The target is a bacterial thioredoxin, a small redox protein. The site takes in the loop around its active-site cysteines, with an exposed tryptophan, and a neighbouring stretch of open backbone that a binder strand can pair with.

Target sequence: MAKEFTDSEMDNLLAQESLIVIDFWAEWCGPCKKLSPVIDELAEEYDGVVDIRKCDVEENVEVASKFGVMAIPTIVLVKGGKEITRRTGTIKKDQLKSLIEENK

Starting minibinder: MAERELRRARPELDPDAYRYLLRLVRRHPRWRIVMEEVEDEDGEKYYRLLFFEGGRLVGPIYVRKRR

Predicted complex (target, then binder):
């Protein structure tokens, strides 16, 4: 199961050098809920290699603001504390896995 | 302008989504909103709100239909 990315943990998480994948979601976003199990699968597959997290935009306004997240769902890849790419809207597991492999 | 458009859609939107969207559009009063019903590959229907800054798409936000 993917861990959360929260306002309180943001500074610590962004201090990591390795790749972090952040899934920005909200309870009222239907496609976000369909993407959630895909994120959980990838989090298990990449356990110990890539830090894959979910960020509830209603509860974590500072994180969402930091990354300028407007579209939901949005996937943001962060490395060395800096955003390296993002994908807005729906995404299939194979496309997201390819994106992760290219940037890990 | 965007706030007025959003208020017209309020009866069709999830209340939590409406509050989130209201805060967003208040920070961006010149955005335009297009709301459309869409259906995914499983037959589930959602509203897709498209936000435009000038002519540029800022991004879609998907909201479940109000029950």
């Amino acid at each position: 199961m993917a861990k959360e990315f929260t306002d309180s943990e943001m500074d610590n998480l962004l201090a990591q050098e390795s790749l972090i994948v952040i899934d920005f979601w909200a309870e009222w976003c239907g496609p976000c809920k369909k993407l959630s199990p895909v994120i959980d699968e990838l989090a298990e597959e990449y356990d110990g290699v890539v830090d894959i997290r979910k960020c509830d935009v209603e509860e974590n306004v500072e994180v969402a603001s930091k990354f300028g997240v407007m579209a939901i769902p949005t996937i943001v890849l962060v490395k060395g504390g800096k955003e390296i790419t993002r994908r807005t809207g729906t995404i299939k597991k194979d496309q997201l896995k390819s994106l992760i492999e290219e940037n890990k | 302008m965007a706030e007025r458009e959003l208020r017209r859609a309020r009866p069709e939107l999830d209340p939590d989504a409406y509050r989130y969207l209201l805060r967003l559009v208040r920070r961006h009063p010149r955005w335009r909103i297009v709301m459309e019903e869409v259906e995914d590959e499983d037959g589930e229907k959602y509203y897709r709100l498209l936000f435009f800054e000038g002519g540029r798409l800022v991004g879609p936000i998907y909201v479940r239909k109000r029950r």

All structures here are modelled, so read every effect on binding as a prediction, not a measurement. Each candidate is made from the reference, the best design so far, and compared with it.

## Candidate 1: Tyr20Gly + Leu24Tyr

Both positions lie in the binder's second helix. Tyr20 rests against target Trp28, Val57 and Ile72, and Leu24 against Met70. Predicted effect on affinity: strongly detrimental. No reliable pose emerges, and the reference stays. Glycine removes a broad hydrophobic contact and tends to weaken helices, while tyrosine may crowd Met70; either could be responsible.

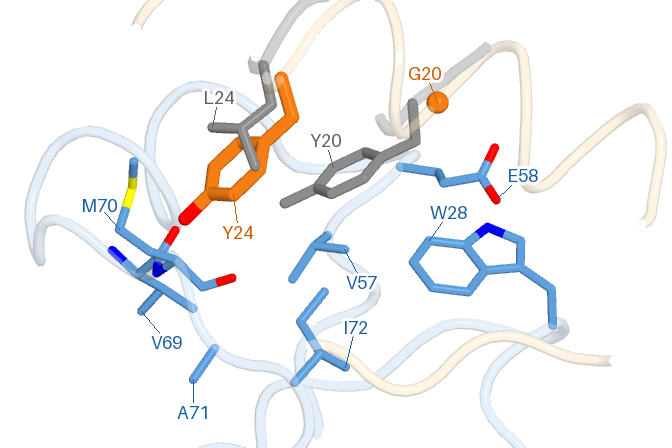
Tyr20Gly + Leu24Tyr laid onto the reference pose, with old side chains gray, new ones orange, and target residues including Trp28, Val57, Met70 and Ile72 blue. Dashes in these pictures mark polar contacts in a single prediction; the discussion ignores those that don't recur across predictions.

## Candidate 2: Gly59Phe

Gly59, in the binder's third strand, only grazes target Ala71. As modelled, Gly59Phe is a loss for binding and is dropped. The complex has no dependable pose, possibly because a ring cannot fit where the strand approaches the target.

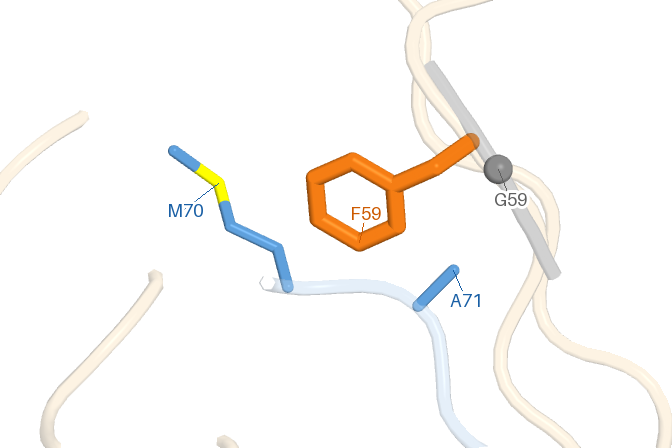
Gly59Phe beside target Met70 and Ala71.

## Candidate 3: Tyr46His

Tyr46, in the binder's second strand, lies against target Gly30 and Pro31. Predicted outcome: no change in affinity, so tyrosine stays. Histidine covers the same residues, suggesting that a smaller flat ring suffices.

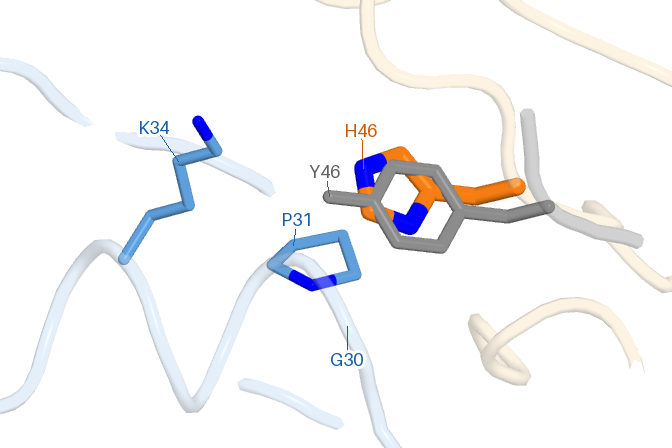
Tyr46His near target Gly30, Pro31 and Lys34.

## Candidate 4: Pro60Ser

Pro60, in the binder's third strand, forms a backbone hydrogen bond with target Ile72. In silico, affinity improves, and the variant becomes the reference.

Ser60 pairs with the backbone of Met70 as well as Ile72, probably because it supplies the amide hydrogen that proline lacks. Nearby, binder Ile61 shifts from Met70 to Ile72, Val58 leaves Met70, and Arg64 comes close to the like-charged target Lys33.

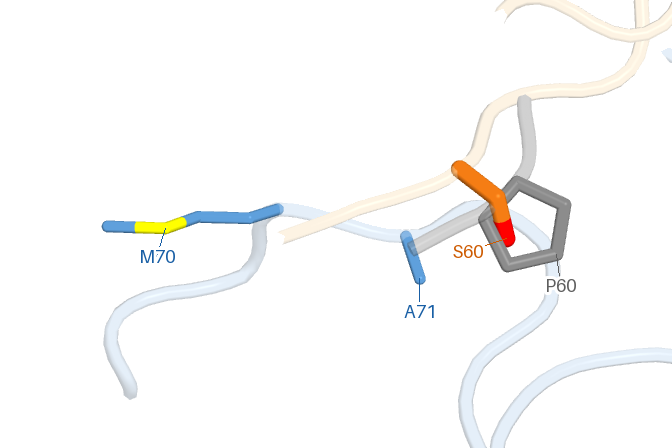
Pro60Ser beside target Met70 and Ala71.

## Candidate 5: Tyr62Phe

Further along that strand, Tyr62 sits against target Pro31 and Pro73 and hydrogen-bonds to Ile72 backbone to backbone. By the model's reckoning, the variant binds as well as the reference, which is retained. Phenylalanine preserves these contacts, so the hydroxyl appears dispensable.

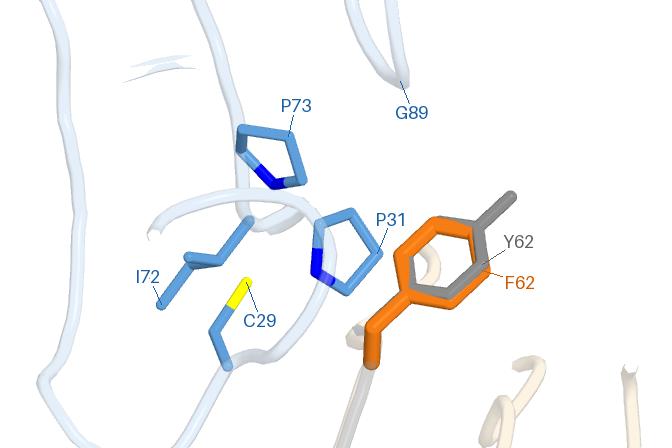
Tyr62Phe among target Pro31, Ile72 and Pro73.

## Candidate 6: Ser60Gln

Binder Ser60 pairs with the backbone of target Met70 and Ile72. When assessed, the variant is predicted to perform like the reference, so serine stays. Glutamine keeps the pairing, which evidently does not need serine's side chain. Binder Glu44 loses its salt bridge to target Lys34, while Arg64 moves away from Lys33.

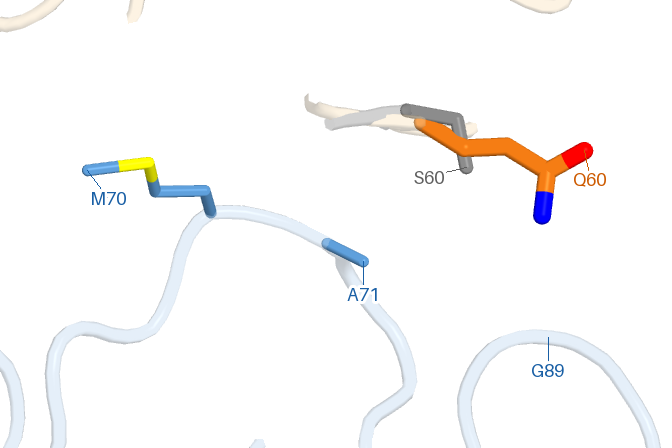
Ser60Gln near target Met70, Ala71 and Gly89.

## Candidate 7: Tyr46Arg + Phe51Ile

In the binder's second strand, Tyr46 covers target Gly30 and Pro31, and Phe51 brushes Met70. Expected effect on affinity: severely detrimental. The pair yields no trustworthy pose and is discarded. Arginine would bring positive charge near target Lys34, and isoleucine could disturb the binder's own packing, but their effects cannot be separated.

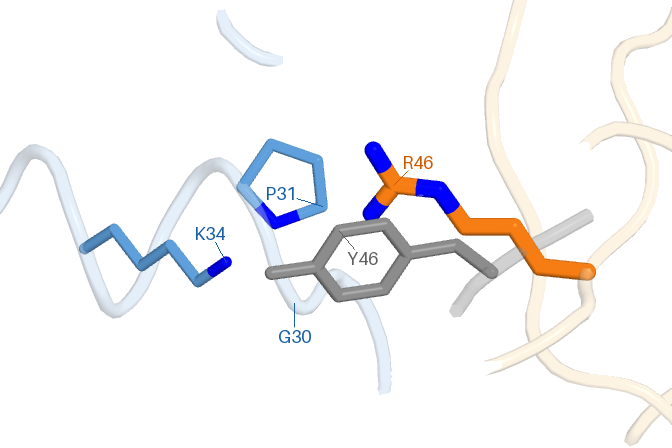
Tyr46Arg near target Gly30, Pro31 and Lys34.

## Candidate 8: Val63Ala

Val63, in the binder's third strand, leans on target Trp28. On the modelled evidence, Val63Ala is a gain for binding, and it is carried forward. Alanine touches Trp28 only lightly. The contacts do not explain the gain, though a smaller side chain may let the tryptophan settle more comfortably.

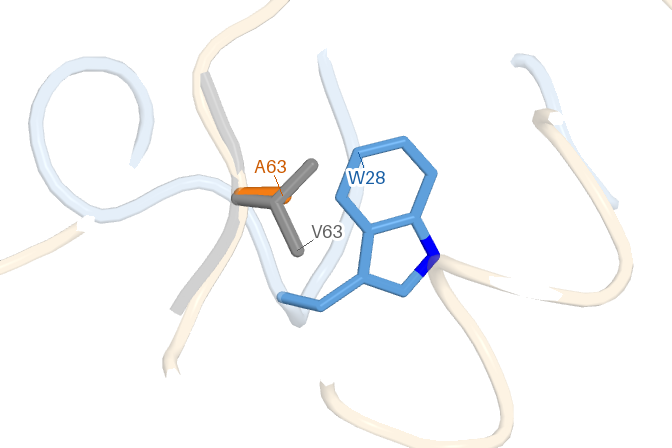
Val63Ala beside target Trp28.

## Candidate 9: Leu24Met + Lys45Thr

In the current reference, neither Leu24 in the second helix nor Lys45 in the second strand touches the target consistently. Predicted outcome: a gain of affinity, and both mutations are kept. Met24 just reaches target Met70, while Thr45 makes no lasting contact. Methionine's flexibility or threonine's preference for strands could help, but neither is tested alone.

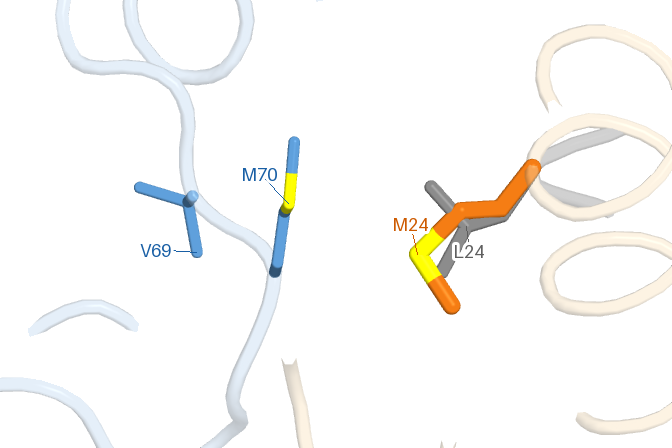
Leu24Met near target Val69 and Met70.

## Candidate 10: Tyr20Leu

Binder Tyr20 spans target Trp28, Val57 and Ile72. In silico, affinity falls far below that of the reference, and tyrosine stays.

Leucine reaches only Trp28, and binder Tyr62 loses its backbone bond to Ile72. A salt bridge from binder Arg19 to target Glu58 and firmer contact between Met24 and target Met70 do not compensate. The patch seems to need a larger side chain, consistent with the earlier candidate containing Tyr20Gly.

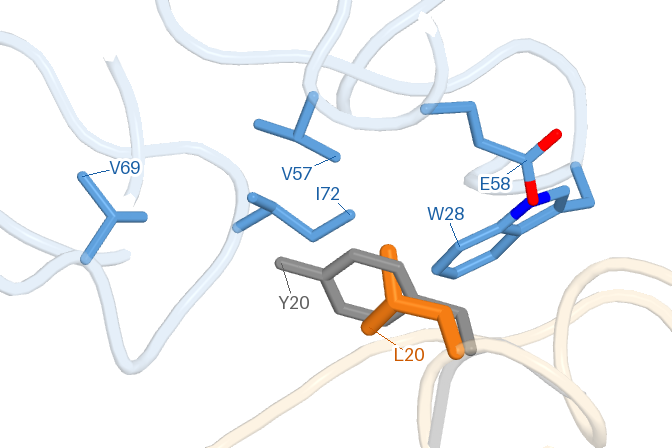
Tyr20Leu among target Trp28, Val57, Glu58 and Ile72.

## Candidate 11: Arg4Glu + Arg67Gln

Arg4 is in the binder's first helix and Arg67 at its C-terminus, and neither has a persistent target contact. By the model's reckoning, the variant is a stronger binder, and it becomes the reference. The new residues also stay off the target, and binder Tyr46 loses touch with Gly30. Reduced positive charge might help, but the contacts offer no explanation.

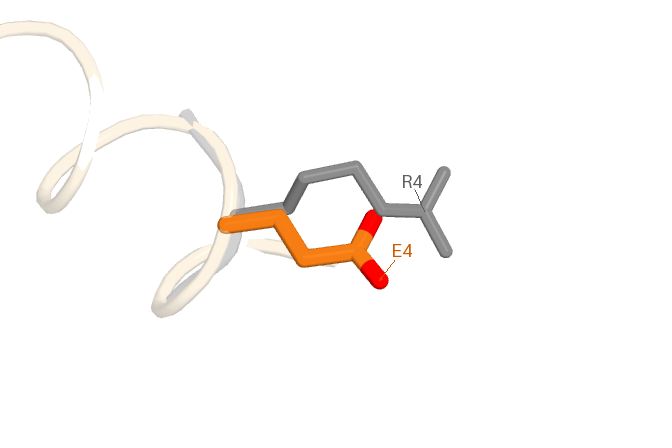
Arg4Glu, with no target residue close enough to draw.

## Candidate 12: Phe51Met

Binder Phe51 makes only glancing contact with target Met70. On assessment, the variant's predicted binding matches the reference, so phenylalanine stays. Methionine touches Met70 just as lightly, suggesting that this peripheral position does not require a ring.

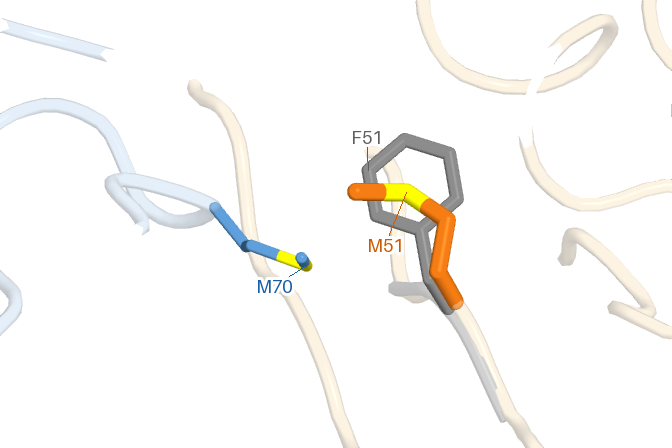
Phe51Met beside target Met70.

## Candidate 13: Ser60Ile

Binder Ser60 joins the third strand to the backbone of target Met70 and Ile72. Computed effect on affinity: detrimental, and serine stays.

Isoleucine keeps that pairing, but binder Tyr20 loses Ile72, and Tyr62 loses both Pro73 and its backbone bond to Ile72. Since glutamine is tolerated, length is an unlikely cause. Hydrophobic bulk branching close to the backbone may push the neighbours out of position.

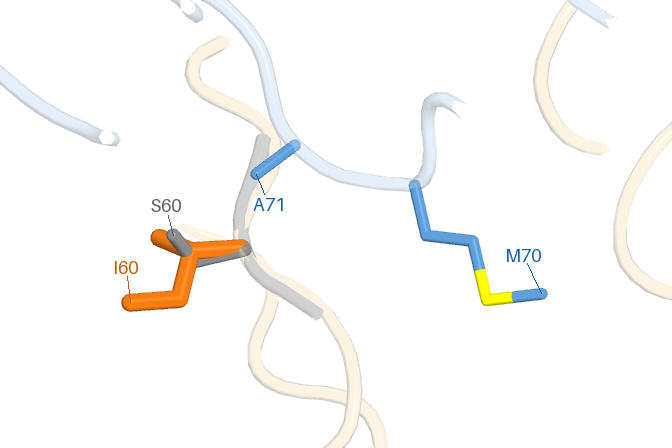
Ser60Ile beside target Met70 and Ala71.

## Candidate 14: Arg19Lys

Arg19, in the binder's second helix, forms a salt bridge with target Glu58. Going by the prediction, Arg19Lys is a non-event for binding and is not adopted. Lysine makes no stable target contact, so the bridge probably contributes little.

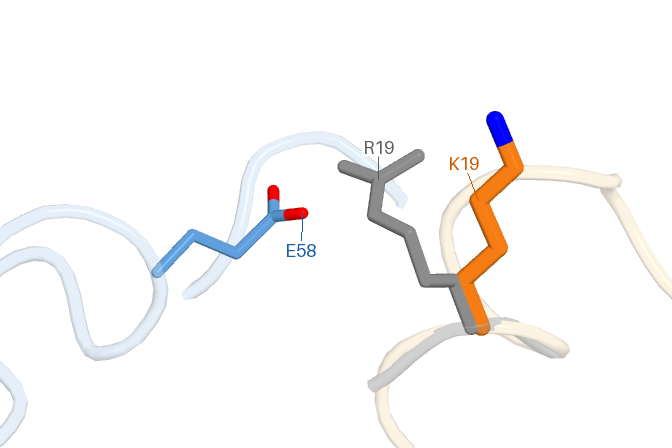
Arg19Lys near target Glu58.

## Candidate 15: Ala17Phe

Ala17, in the same helix, sits against target Trp28. Predicted outcome: a large loss of affinity, so alanine stays. The variant has no credible pose, most likely because the phenyl ring needs space that the tryptophan occupies.

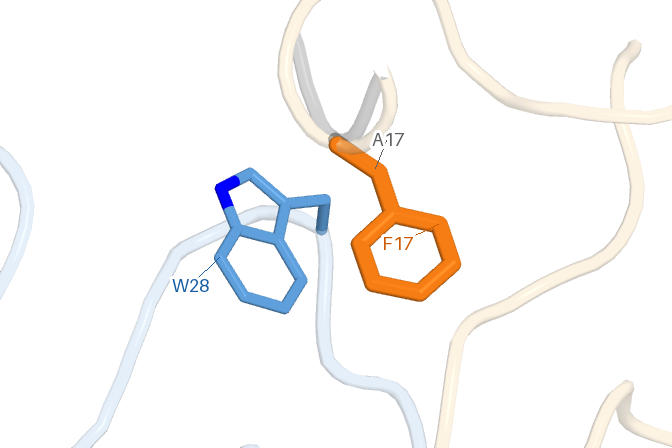
Ala17Phe beside target Trp28.

## Candidate 16: Tyr62Gln

Binder Tyr62 contacts target Pro31 and Pro73 and bonds to the backbone of Ile72. In silico, affinity declines, and the reference stands.

Glutamine touches Cys29 and Pro31 but gives up Pro73 and the backbone bond. Binder Tyr20 also loses Ile72, and Arg64 approaches target Lys33. Given that phenylalanine is tolerated, an aromatic ring against the prolines probably holds the strand in place.

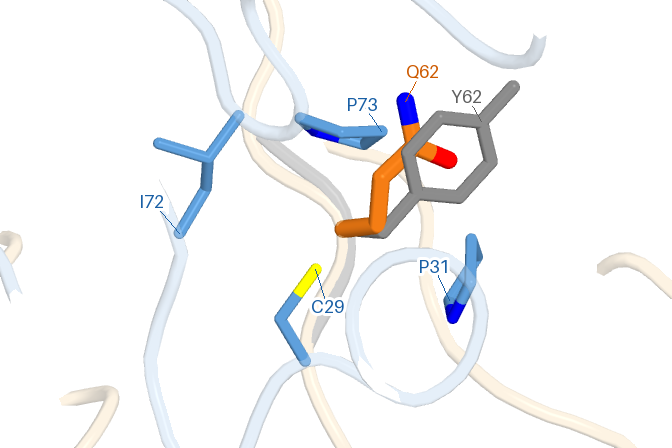
Tyr62Gln among target Cys29, Pro31, Ile72 and Pro73.

## The final design

The best design is candidate 11, which carries Arg4Glu + Leu24Met + Lys45Thr + Pro60Ser + Val63Ala + Arg67Gln. It is predicted to bind far better than the starting design, and its interface is modelled with confidence.

Final sequence: MAEEELRRARPELDPDAYRYLLRMVRRHPRWRIVMEEVEDEDGETYYRLLFFEGGRLVGSIYARKRQ

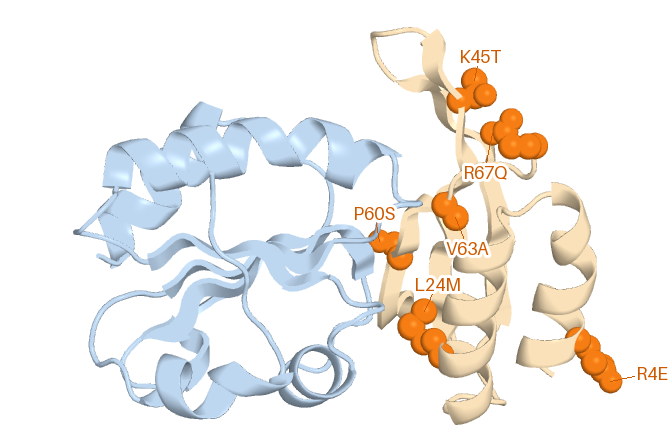
The final complex, with the target pale blue, the binder pale orange, and side chains that differ from the start as orange spheres.

## What the target wants

The predictions favor a binder that surrounds target Trp28 and pairs a strand with the backbone of Met70 and Ile72. Around the tryptophan, they favor alanine at binder positions 17 and 63 and a large aromatic at 20 that also reaches Val57 and Ile72. Binder Asp14, Ile61 and Arg64 complete this enclosure, while Trp31 covers target Met70, and Asp40 and Asp42 form salt bridges with Lys34; none of these is varied.

Along the strand, the predictions favor glycine at 59, a polar residue with a free backbone amide at 60 (serine or glutamine), and tyrosine or phenylalanine at 62 against target Pro31 and Pro73. Position 46 accepts tyrosine or histidine, and positions 19 and 51 tolerate conservative changes.

The modelled results argue against bulky rings at 17 or 59, proline or isoleucine at 60, and giving up the aromatic ring at 20 or 62.